Tuning a minibinder against BetI

The starting design is a 66-residue minibinder that rests two helices against BetI, a transcriptional regulator from Sporosarcina.

Starting design: MKKYTRTDVFVKISDLLQAAHDQGGNEAFAQEVADVLHDFAESEGTDEQVYDIYERLEAIAAKYLN

Target: MTNRAIQKSRMWKYFIEATKEIIEQEGIHHVTIRKVADRAGYNSATIYNYFKELSHLVFFASLKMLKSYVDDVTTYMARGQNSYEKYMLAWECMCKHSFEKPELFHAVFIQDLGNQPHKLIEEYYSIYPAELINVPTELKSILFERNITKRGLSLLDNAAEEGHIKREDVEEINEMTILIWQGMLSNMLNNRTEYDSQVAASRTMHYIEKTVHSALKNKLPS

Residues numbered above 100 are the target's, and lower numbers are the binder's unless stated otherwise. On helix 1, F10 nestles among I121, E122, Y125, L132 and F144. R6 and D15 form salt bridges with E122 and K140 respectively, and Q18 hydrogen-bonds to the backbone of N134. Helix 2 lays L37 against Y125 and S126, and F40 and A41 against E122.

All structures and binding effects here are computed, and only experiments could confirm them. Each variant is built on and compared with the template, the best design so far.

Q: R6 touches H118 and pairs with E122, while A34 on helix 2 has no steady partner. What do R6H and A34V do together?

A: The modelled interaction gets stronger, and this variant becomes the template. H6 still touches H118 and hydrogen-bonds to E122, V34 reaches P129, and S14 gains a hydrogen bond to the L132 backbone. Added nonpolar packing may help, but neither mutation can be credited alone.

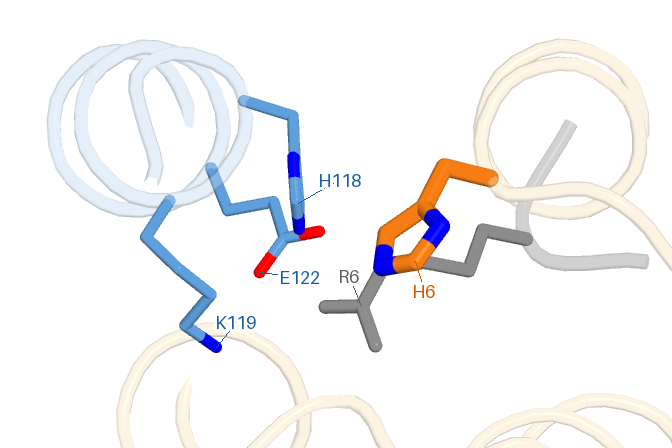
R6H beside H118, K119 and E122, with the old side chain gray, the new one orange and target residues blue. Each close-up shows one of several predicted models, with close polar atoms joined by dashes; the text goes by what most predictions agree on, which may be fewer bonds.

Q: A41 on helix 2 lies against E122 and E123, its backbone hydrogen-bonded to K119. How does A41I fare?

A: It weakens the modelled interaction. Isoleucine keeps those contacts, but packing is lost between H6 and H118, F10 and I121, and L37 and Y125. The branched side chain probably nudges the binder out of position.

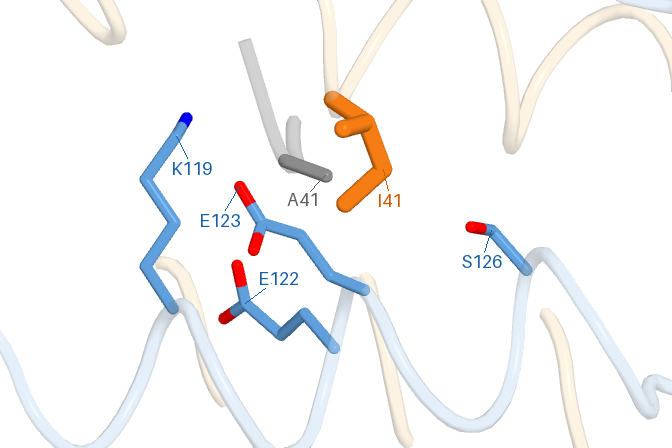
A41I with target residues K119, E122, E123 and S126.

Q: L37 on helix 2 rests on Y125 and S126. What follows from L37M?

A: The predicted interaction is weaker. Methionine keeps Y125 but trades S126 for P129 and L132. Leucine's compact shape may fit this spot more closely than a longer, flexible chain.

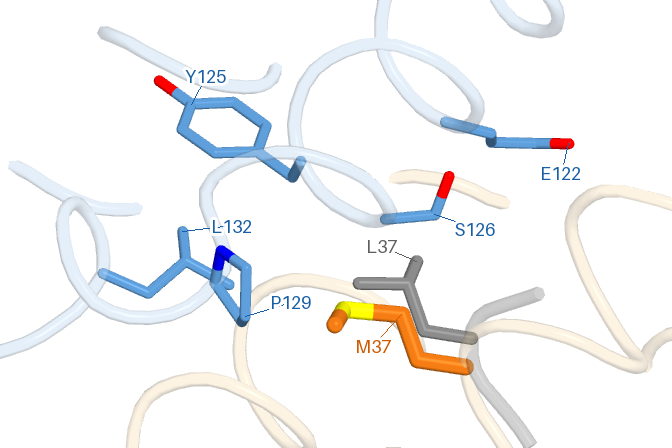
L37M among target residues Y125, S126, P129 and L132.

Q: F40 on helix 2 leans on E122 and hydrogen-bonds through its backbone to K119. What happens with F40R?

A: Modelled binding weakens. Arginine forms a salt bridge with E122, but the K119 bond disappears, as do the hydrogen bonds from H6 to E122 and S14 to L132. The new charge pair seems not to repay what it displaces.

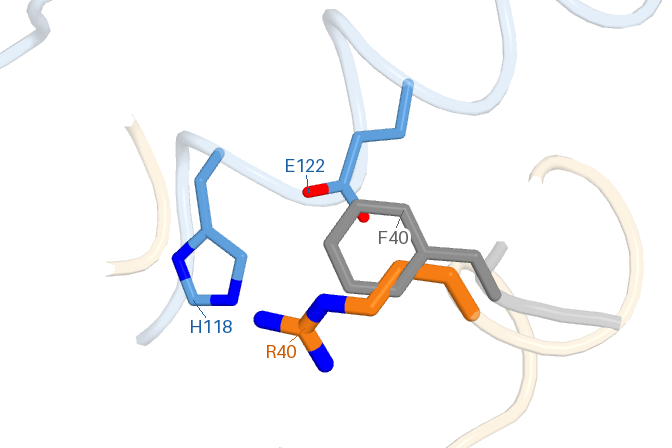
F40R near target residues H118 and E122.

Q: G45 sits in a binder loop with no lasting target contact. What does G45W change?

A: The modelled interaction gets weaker. Tryptophan only grazes K119, so the loop probably gives up glycine's backbone freedom for little return.

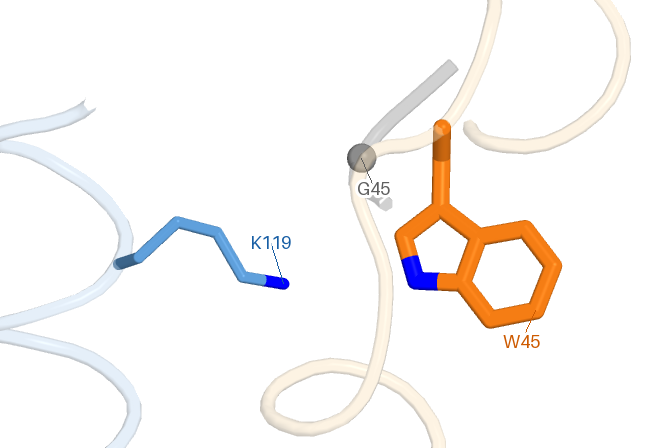
G45W with target residue K119.

Q: L17 on helix 1 touches P129, L132 and I133, while F40 contacts E122 and K119. How does L17Y with F40H compare?

A: The pair gives a weaker predicted interaction. Y17 keeps the same partners and H40 hydrogen-bonds to E122, but the hydrogen bonds lost with F40R vanish again. A polar residue at position 40 may compete with H6 for E122, although the tyrosine could also contribute.

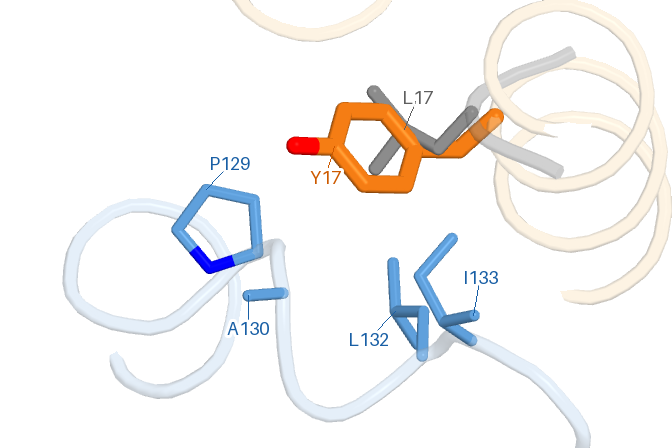
L17Y beside target residues P129, L132 and I133.

Q: In the template, F10 on helix 1 sits among I121, E122, Y125 and F144. What is the effect of F10W?

A: The computed interaction weakens. Tryptophan exchanges I121 for S126, H6 shifts from H118 to R146, and S14 loses its L132 hydrogen bond and F144 contact. The larger ring appears to unsettle its neighbours.

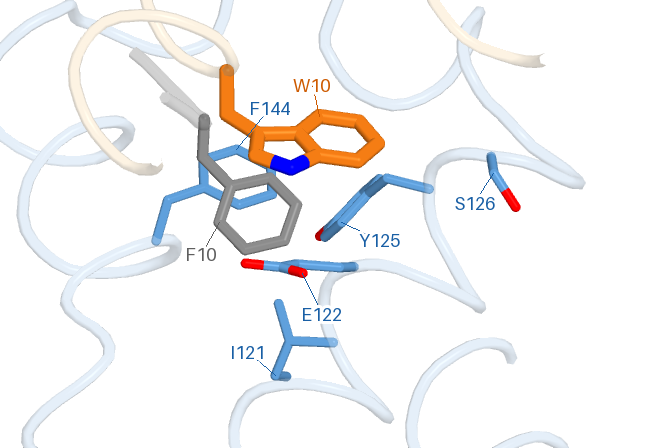
F10W among target residues I121, E122, Y125, S126 and F144.

Q: H38 on helix 2 touches the target's M1 and S126 and hydrogen-bonds to the S126 backbone. What about H38T?

A: The modelled interaction is about the same, so the template keeps H38. Threonine merely brushes both residues, suggesting that these contacts contribute little.

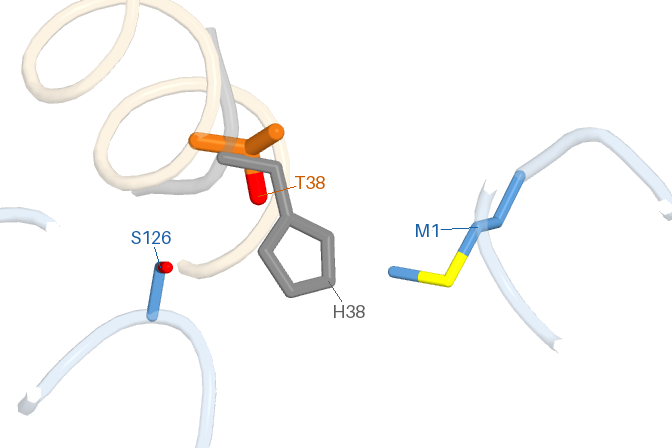
H38T with target residues M1 and S126.

Q: H6 contacts H118 and E122, and V34 rests on P129. Where do H6K and V34W lead?

A: They lead to weaker modelled binding. K6 keeps only H118. W34 spreads over Y125, S126, P129 and L132, while L37 loses Y125 and S126. Tryptophan may crowd out the leucine, though its effect cannot be separated from the lysine's.

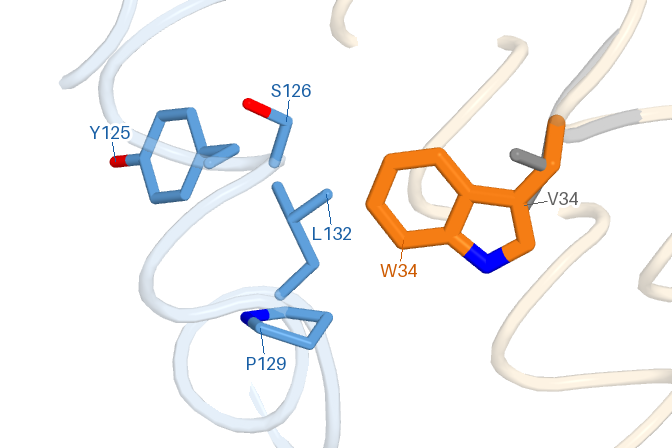
V34W near target residues Y125, S126, P129 and L132, with the old binder laid onto the new pose.

Q: Q18 on helix 1 hydrogen-bonds to the backbone of N134 in a target loop. What does Q18I do?

A: The modelled interaction gets much weaker. Isoleucine touches I133, but its side chain cannot form hydrogen bonds. Glutamine's amide probably anchors this end of the helix in a way that nonpolar contact cannot replace.

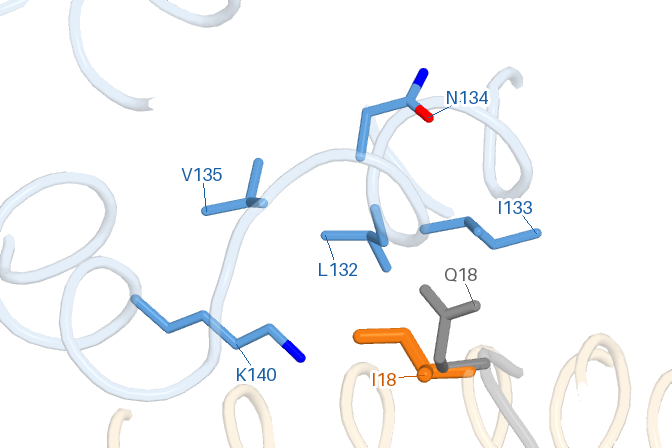
Q18I beside target residues L132, I133, N134 and V135.

Q: V11 on helix 1 meets K140 and S141. How does V11M turn out?

A: Predicted binding is essentially unchanged, and V11 stays. Methionine touches K140 and F144, while Q18 gains a hydrogen bond to N134 and S14 loses its bond to L132. These changes may roughly cancel.

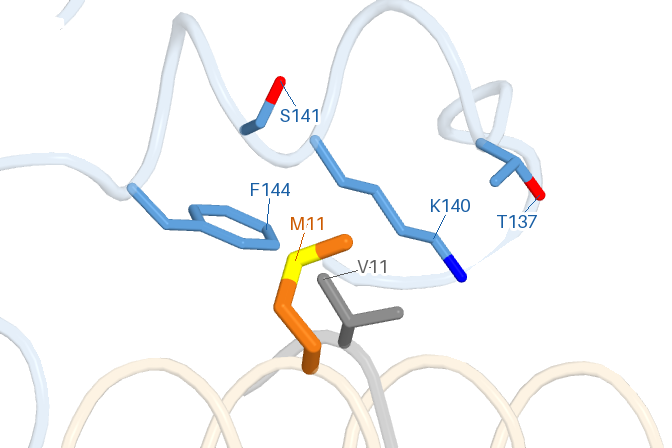
V11M with target residues K140, S141 and F144.

Q: I13, within helix 1, makes only glancing contact with L132. What comes of I13P?

A: The predicted interaction is far weaker, and the binder can no longer be placed reliably on the target. Proline lacks the backbone amide hydrogen that a helix relies on, so it likely distorts the helix carrying F10, S14 and Q18.

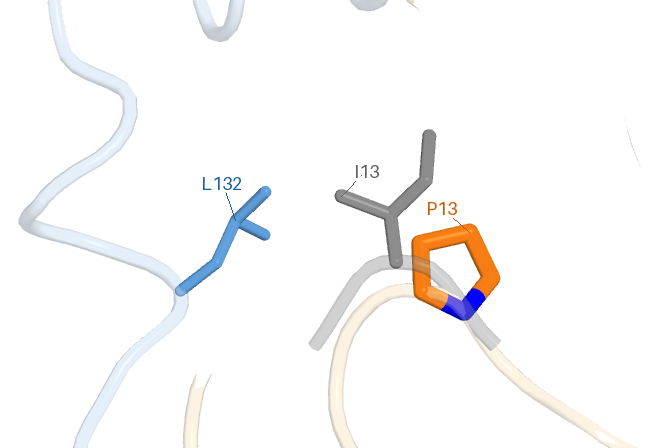
I13P near target residue L132, with the variant laid onto the earlier design's pose.

Q: T7 on helix 1 lies against S141 and F144. What happens with T7L?

A: Modelled binding strengthens, and L7 joins H6 and V34 in the template. Leucine keeps both partners and reaches E145, while the binder's D35 gains a hydrogen bond to the backbone of the target's M1. A larger nonpolar side chain plausibly covers the F144 ring better.

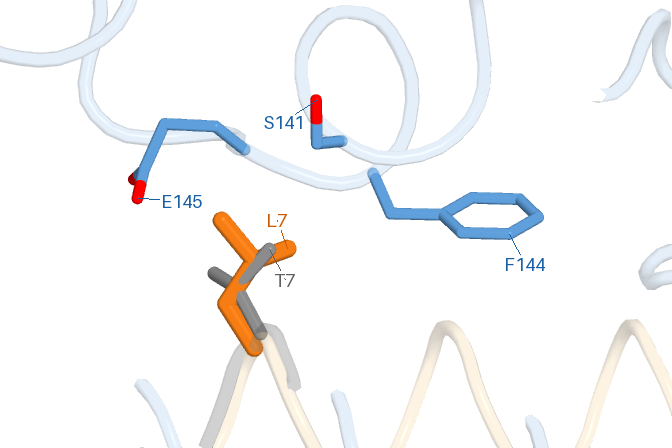
T7L beside target residues S141, F144 and E145.

Q: V11 still touches K140 and S141, and L37 touches Y125 and S126. How do V11Q and L37T fare together?

A: The computed interaction becomes much weaker. Q11 only skims the target, T37 loses Y125, and both S14 and L17 come away from L132. Making two hydrophobic contacts polar probably loosens both helices, though each mutation's share is unknown.

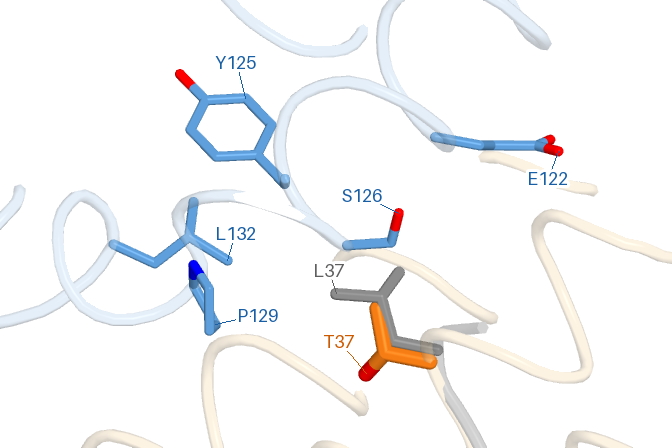
L37T among target residues Y125, S126, P129 and L132.

Q: F10 now contacts I121, E122 and Y125, sharing that tyrosine with L37, which also meets S126. What do F10V and L37Y produce?

A: They greatly weaken the modelled interaction. V10 touches E122 and F144 but not I121 or Y125, Y37 keeps leucine's partners, and V11 loses K140 and S141. Valine may leave a gap, or tyrosine may be too bulky, and this pair cannot distinguish the two.

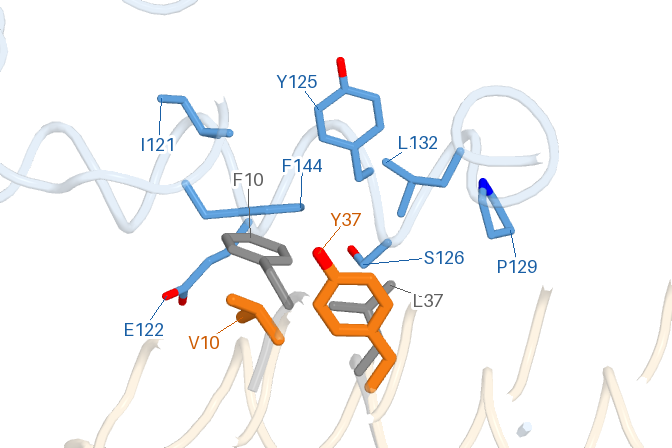
L37Y and F10V with target residues I121, E122, Y125, S126 and F144.

Q: With F10 against I121, E122 and Y125, what does F10M do?

A: The modelled interaction gets stronger, and M10 enters the template. Methionine touches E122, Y125 and F144, while L7 and V11 lose S141 and S14 loses its L132 hydrogen bond. The contacts alone do not explain the gain, but a flexible chain may settle between the two aromatic rings more comfortably.

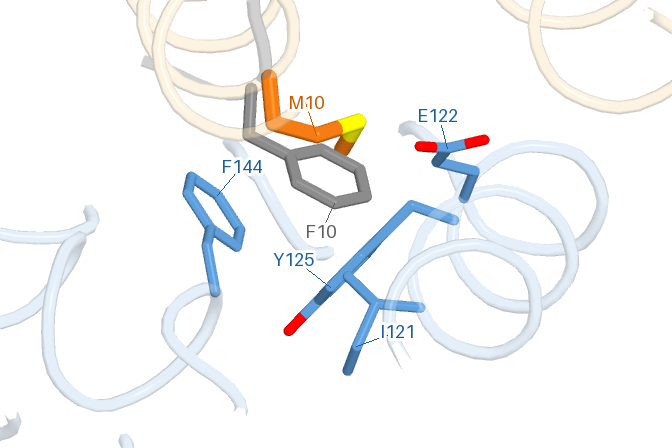
F10M among target residues I121, E122, Y125 and F144.

The best design carries R6H, T7L, F10M and A34V. Its modelled interaction is far stronger than the starting design's, and its interface is predicted with confidence.

Final design: MKKYTHLDVMVKISDLLQAAHDQGGNEAFAQEVVDVLHDFAESEGTDEQVYDIYERLEAIAAKYLN

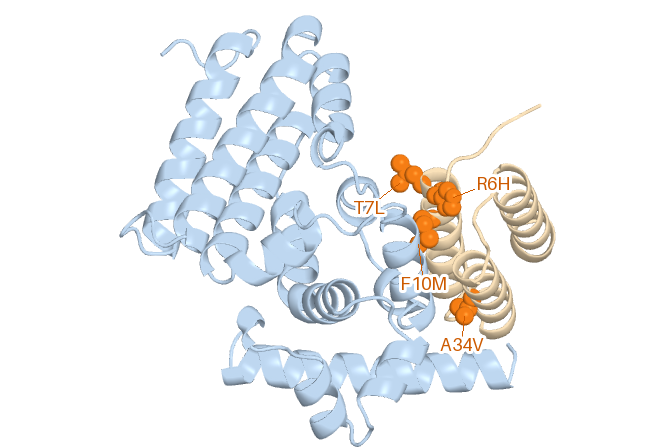
The final complex, with the target pale blue, the binder pale orange and side chains that differ from the start as orange spheres.

Against BetI, the predictions favor medium-sized nonpolar side chains over Y125 and F144: leucine at binder position 7, methionine at 10 and leucine at 37. L17 and V34 extend that patch to L132 and P129. Around it, they favor glutamine at 18 for hydrogen bonding to N134, and phenylalanine at 40 and a small alanine at 41 against E122. H6 also bonds to E122, while S14 and D15 hold K140, though none of these three is tested alone. Positions 11 and 38 tolerate methionine and threonine respectively.

The predictions disfavor proline within helix 1, tryptophan at 10 or 45, extra bulk at 41, polar replacements at 40 and loss of the amide at 18. A new contact appears most useful when it leaves the central packing and the N134 anchor in place.